The nanobody covers a surface of the SipL SPOCS domain-containing protein from Pseudobacteroides made of neighbouring strands and adjoining loops. Leucines and isoleucines form a hydrophobic patch there, beside a strand that carries charged and polar side chains.

Target sequence: MNSEIVLTSILLGSQDNIKSRKVLKGSFVLEEGQMDIYEIRKINAAICDVNDYEDEGTYYASGKVKVTMDYLVEKDCDNVESITYYLPFFLNREDKLEELQLERLSINVLFPRSLEIEAYVISCSCK

Starting nanobody: DVQLVESGGGLVQAGGSLGLSCAASGTIPIIYQMGWYRQAPGKQREMVATSAINGALKYADSAKGRFTISRDNAKNTVYLQMNSLKPEDTAVYYCNYIIFVGPFNFEYYWGQGTQVTVSS

Numbering is sequential along each chain, with no antibody scheme. All structures and binding effects described here come from computation, and none has been measured. Each round substitutes binder residues in the reference, the best design up to that point, which is initially the starting nanobody.

Round 1 makes Y32→R in CDR1 and F104→Y in CDR3. Y32 rests on target L7 and I10 and hydrogen-bonds to the T8 backbone. F104 sits among target L7, T8, S9, A45 and L102 through L105, pairing its backbone with A45. The change is expected to reduce affinity greatly. The variant has no reliable placement, perhaps because both substitutions add polarity against hydrophobic surface.

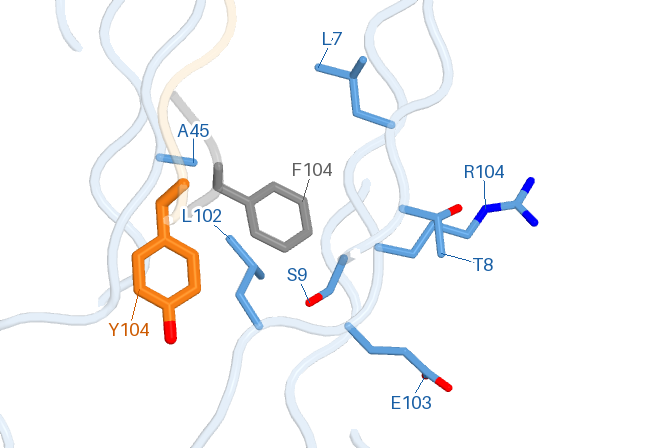
F104→Y near target L7, A45 and L102, with the variant laid onto the earlier pose; old side chains are gray, new ones orange and target residues blue. Here and below, any dashes link polar atoms that lie close in one sampled model; the discussion ignores those that don't recur across predictions.

Round 2 pairs F104→Y, in that same pocket, with N105→Y at the CDR3 residue lying against target N44. The modelled interaction gets weaker, and the binding geometry is uncertain. An extra hydroxyl may fit the pocket poorly, though the bulky ring at 105 could also be responsible.

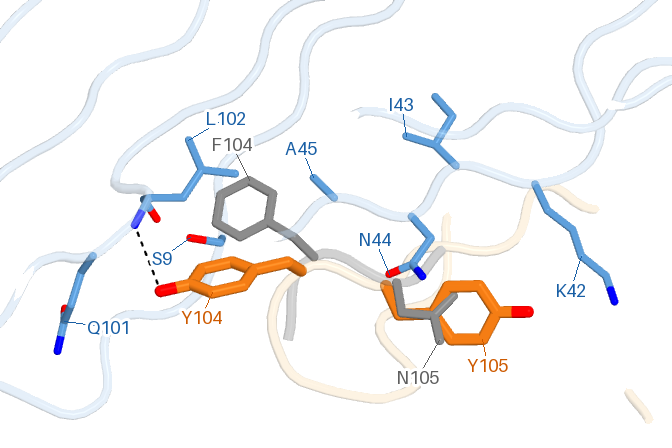
F104→Y and N105→Y with target S9, N44, A45 and L102.

In round 3, the CDR3 substitutions are F100→Y, where the ring touches target I10, and N105→S, beside target N44. Together they are predicted to be helpful, and both enter the reference. Y100 still meets I10 and S105 still meets N44, so the contacts explain neither the gain nor which substitution supplies it.

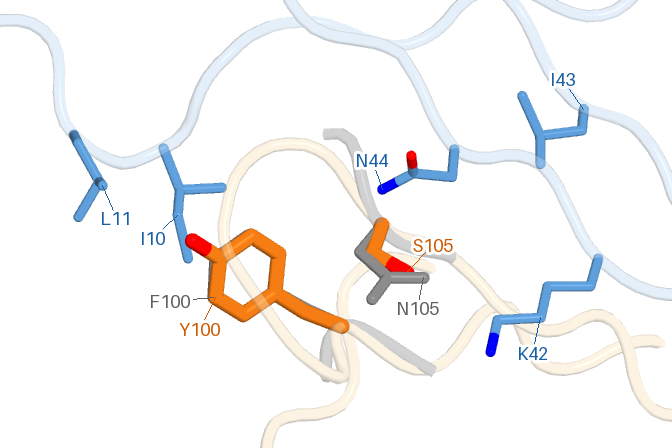
F100→Y and N105→S with target I10, L11 and N44.

Round 4 tries F104→M in the pocket around target L7, A45 and L102, with S105→N next to target N44. This is expected to reduce affinity. M104 keeps most of the pocket contacts and adds a backbone hydrogen bond to N44, but no longer reaches target L105. N105 touches N44, while binder E107 loses its salt bridge to target K42. A flexible chain may fill the pocket less well than a ring, although the return to asparagine could contribute.

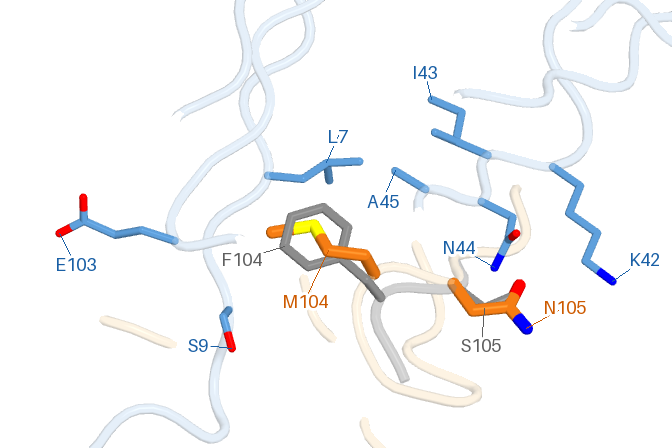
F104→M and S105→N with target L7, S9, N44 and A45.

Round 5 places F106→E and Y108→D in CDR3. F106 touches target L7 and pairs its backbone with I43, while Y108 covers target I5, R41 and I43 and pairs with R41. The modelled interaction gets much weaker, with no dependable pose. Burying carboxylates against hydrophobic side chains is probably too costly.

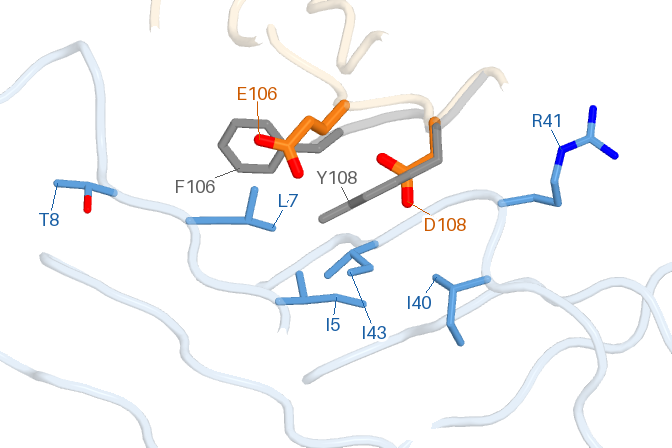
F106→E and Y108→D near target I5, L7, R41 and I43, with the variant laid onto the earlier pose.

Round 6 combines Y32→G and Y100→R. Both tyrosines contact target I10, and Y32 also engages L7 and the T8 backbone. The pair is predicted to be very harmful. Neither replacement holds a lasting contact, and the binder shifts: its F104 leaves target L7 and T8, and its S105 leaves N44. The rings likely help hold this side of the interface in position.

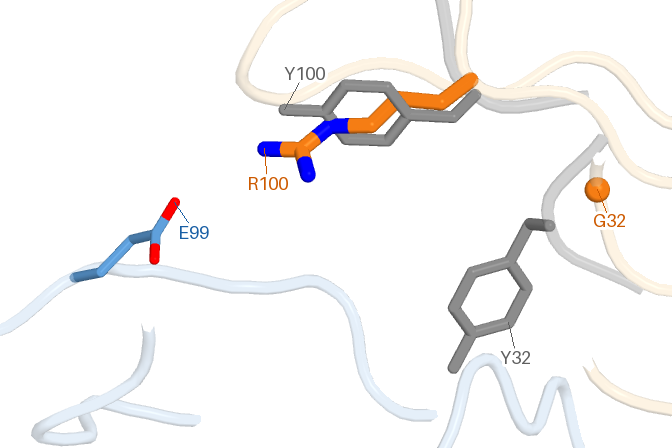
Y32→G and Y100→R with target E99, the old binder laid onto the new pose.

Round 7 introduces F106→W, over target L7, and E107→Y, at the CDR3 residue that forms a salt bridge with target K42. Affinity is expected to fall sharply. W106 touches L7 and I43 and keeps the backbone pairing, while Y107 lies against K42 without the charge pair. Binder Y32 gains contact with T8, but F104 loses target L7, T8 and R104. The larger indole may crowd F104, and the lost salt bridge may add to the cost.

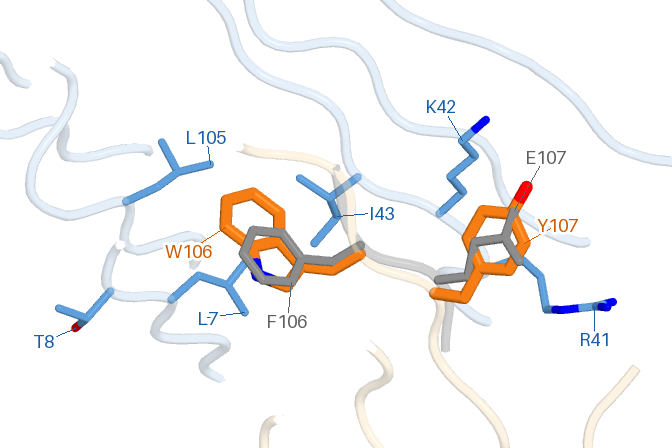
F106→W and E107→Y with target L7, T8, K42 and I43.

Round 8 makes Y108→Q alone, replacing the ring over target I5, R41 and I43. It is predicted to be harmless but no improvement, so the reference keeps tyrosine. Q108 retains the backbone pairing with R41 and adds hydrogen bonds to R41 and the I40 backbone. These plausibly offset the lost hydrophobic contact.

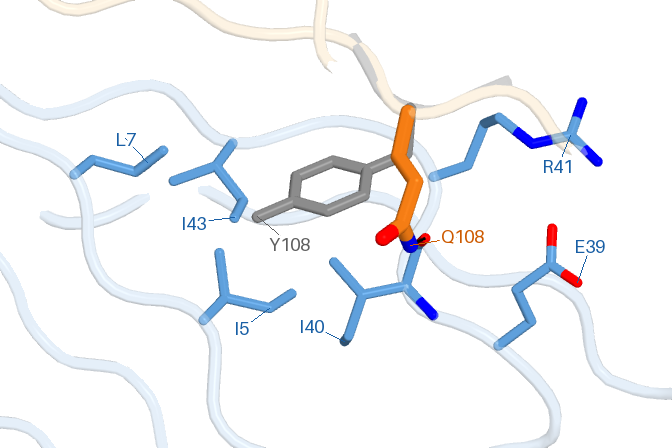
Y108→Q with target I5, I40, R41 and I43.

Round 9 takes F104→L in the pocket by target A45 and L102, along with S105→N beside target N44. The modelled interaction gets far weaker, and no pose can be trusted. This variant differs from that of round 4 only at 104, suggesting that branched leucine suits the pocket less well than methionine.

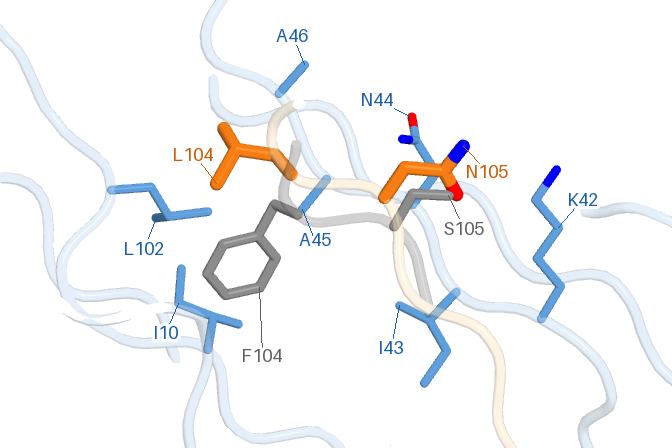
F104→L and S105→N with target N44, A45 and L102.

Round 10 joins Y100→E, at the contact with target I10, to F104→V in the pocket stretching from target L7 to L105. A large drop in affinity is expected. E100 finds no stable partner, and V104 reaches only A45 and L102, with its backbone pairing intact. A new hydrogen bond from binder W110 to target E39 does not make up the difference. Valine is probably too small for the site, though its effect is not isolated.

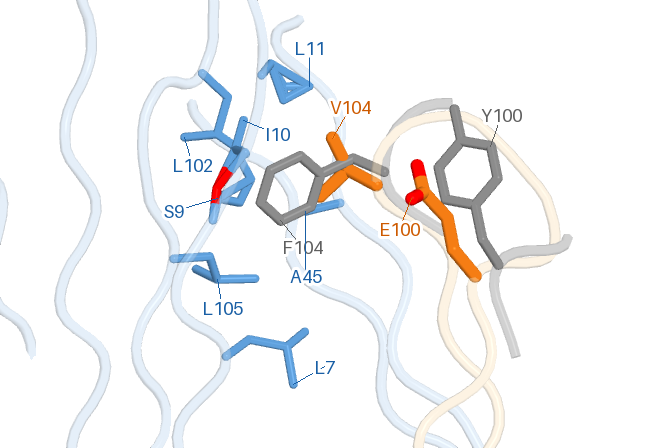
Y100→E and F104→V with target L7, I10, A45 and L102.

Round 11 makes the single substitution S105→T, where serine rests against target N44. It is expected to enhance affinity, and T105 is carried into the reference. The threonine hydrogen-bonds to N44. Its branched side chain also favors an extended backbone, which may steady CDR3 along the target strand.

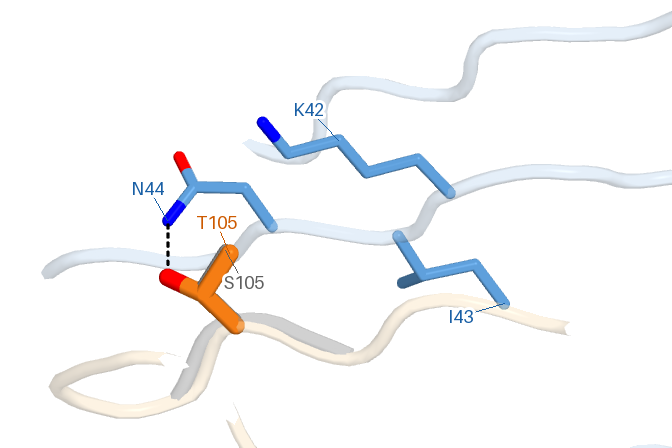
S105→T with target K42, I43 and N44.

Round 12 tests P103→I and Y108→P in CDR3. P103 only grazes target N44 and A45, whereas Y108 lies over target I40, R41 and I43 and pairs with the R41 backbone. The combination is predicted to be severely harmful, and the binder has no well-defined position. Proline lacks an amide hydrogen and likely disrupts the pairing at 108, while removing P103 may loosen the loop.

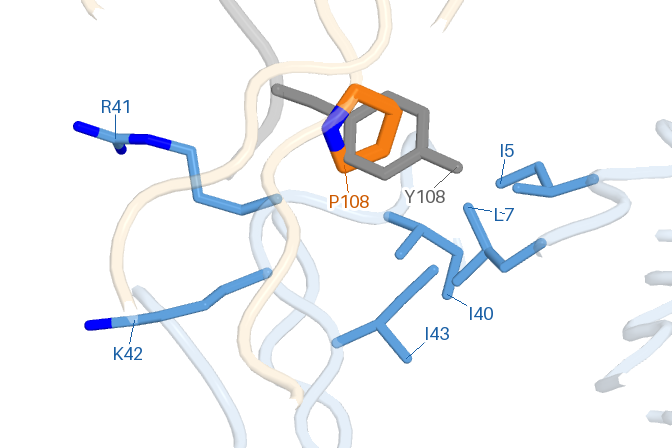
Y108→P with target I40, R41 and I43.

Round 13 brings Y100→E, at target I10, together with T105→D, at the hydrogen bond to target N44. The modelled interaction is about as strong as before, and the reference stands. E100 touches target S9 and L11, hydrogen-bonding to S9 and the I10 and L11 backbone. D105 touches N44 and forms a salt bridge with target K42. Nearby contacts rearrange, with binder F104 losing L7 and E107 losing K42, so gains and losses may cancel. E100 is tolerated here, which points toward V104 as the larger problem in round 10.

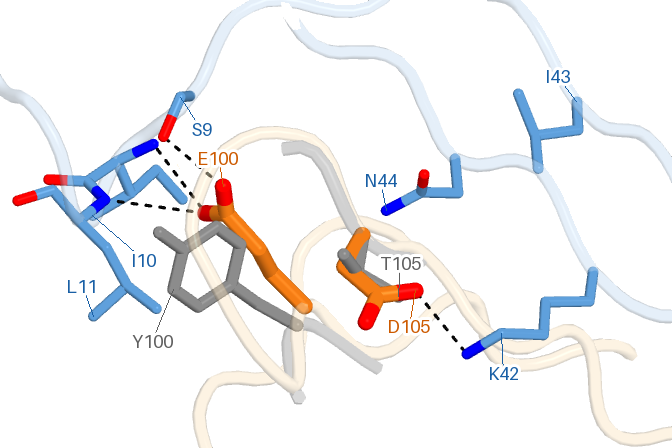
Y100→E and T105→D with target S9, I10, L11, K42 and N44.

Round 14 applies Y32→L, where tyrosine engages target L7, I10 and the T8 backbone, and Y108→F, over target I40, R41 and I43. Lower affinity is expected. L32 keeps only L7, and binder Q44 loses target M1. F108 preserves the tyrosine's contacts and also reaches target I5, so the lost reach and hydrogen bond at 32 are the likelier cause.

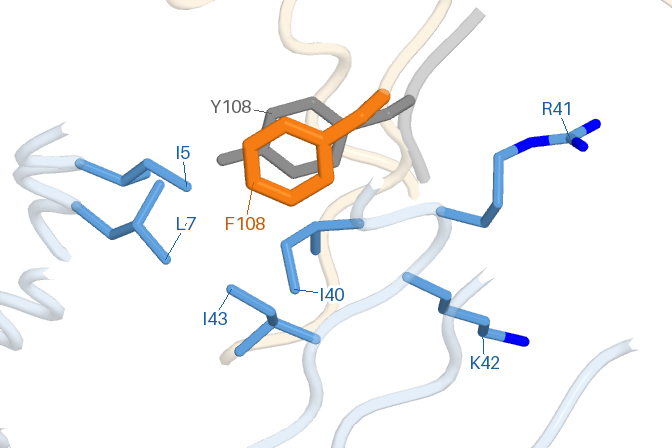
Y108→F with target I5, I40, R41 and I43.

Round 15 makes F106→I alone, at the residue that touches target L7 and pairs with I43. The prediction is essentially neutral, and phenylalanine stays. I106 contacts I5, L7 and I43 with the pairing preserved. Binder Y32 trades target T8 and I10 for I5 and V6, and Q44 loses M1. A compact hydrophobic side chain seems able to stand in for the ring.

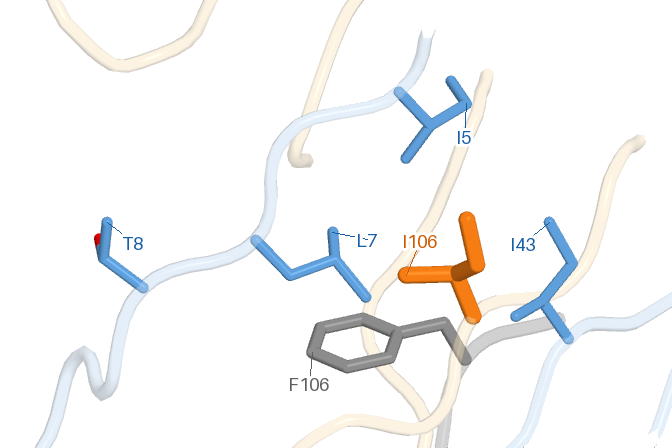
F106→I with target I5, L7 and I43.

Round 16 couples P29→T, at a CDR1 position with no persistent target contact, to Y108→F over target I40, R41 and I43. The modelled interaction gets stronger, and both substitutions join the reference. T29 makes no steady contact either, while F108 adds target I5 and keeps the R41 pairing. Phenylalanine may suit this hydrophobic spot better, but an indirect effect of T29 on CDR1 cannot be excluded.

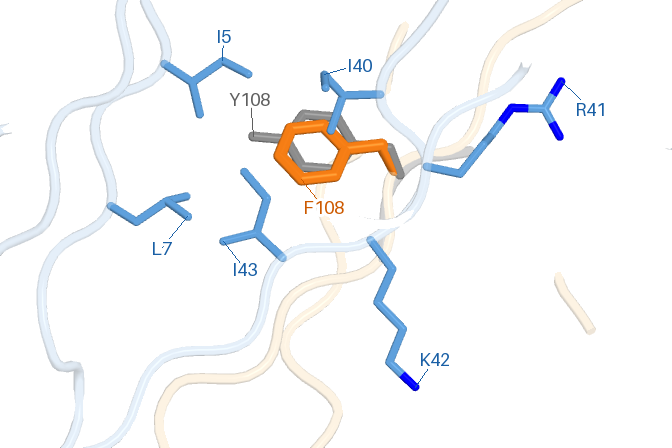
Y108→F with target I5, I40, R41 and I43.

Round 17 makes F106→W, over target L7, and F108→D, over target I5, I40, R41 and I43. These are predicted to be strongly harmful, leaving no credible pose. Crowding at 106 and charge at 108 are both plausible causes, in keeping with rounds 7 and 5.

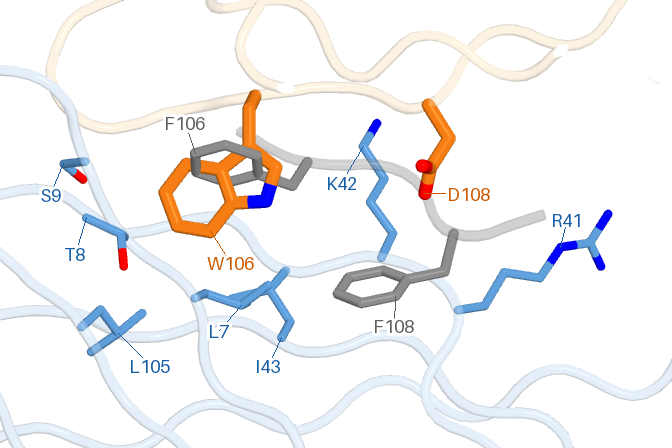
F106→W and F108→D with target L7, R41 and I43.

The best design overall comes from round 16 and differs from the start by P29→T, F100→Y, N105→T and Y108→F. Its interface is modelled with confidence, and its predicted binding is far stronger than the starting nanobody's.

Final nanobody: DVQLVESGGGLVQAGGSLGLSCAASGTITIIYQMGWYRQAPGKQREMVATSAINGALKYADSAKGRFTISRDNAKNTVYLQMNSLKPEDTAVYYCNYIIYVGPFTFEFYWGQGTQVTVSS

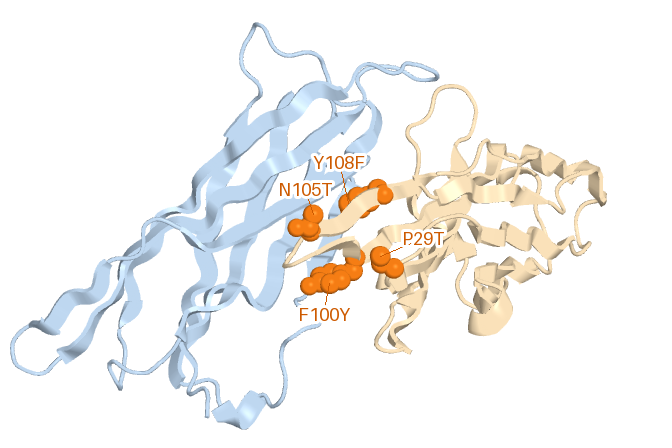
The whole final complex, with the target pale blue, the binder pale orange and side chains that differ from the start as orange spheres.

The predictions favor a CDR3 that runs along the target strand, pairing binder 104, 106 and 108 with the backbone of target A45, I43 and R41. Phenylalanine is preferred at 104, in the pocket between target L7 and L102, although every replacement was tried alongside another substitution. Position 106 suits phenylalanine or isoleucine. At 108 the best design has phenylalanine, with tyrosine and glutamine also workable.

Around that core, the predictions favor threonine at binder 105 for its hydrogen bond to target N44, and tyrosine at 32 against target L7, T8 and I10. Position 100 carries tyrosine against I10 but can accept glutamate alongside D105. Binder E107 stays beside target K42, while framework R45 and W110 engage target E39. The features to avoid, all seen in paired substitutions, are replacements of Y32 or F104, tryptophan or glutamate at 106, and aspartate or proline at 108.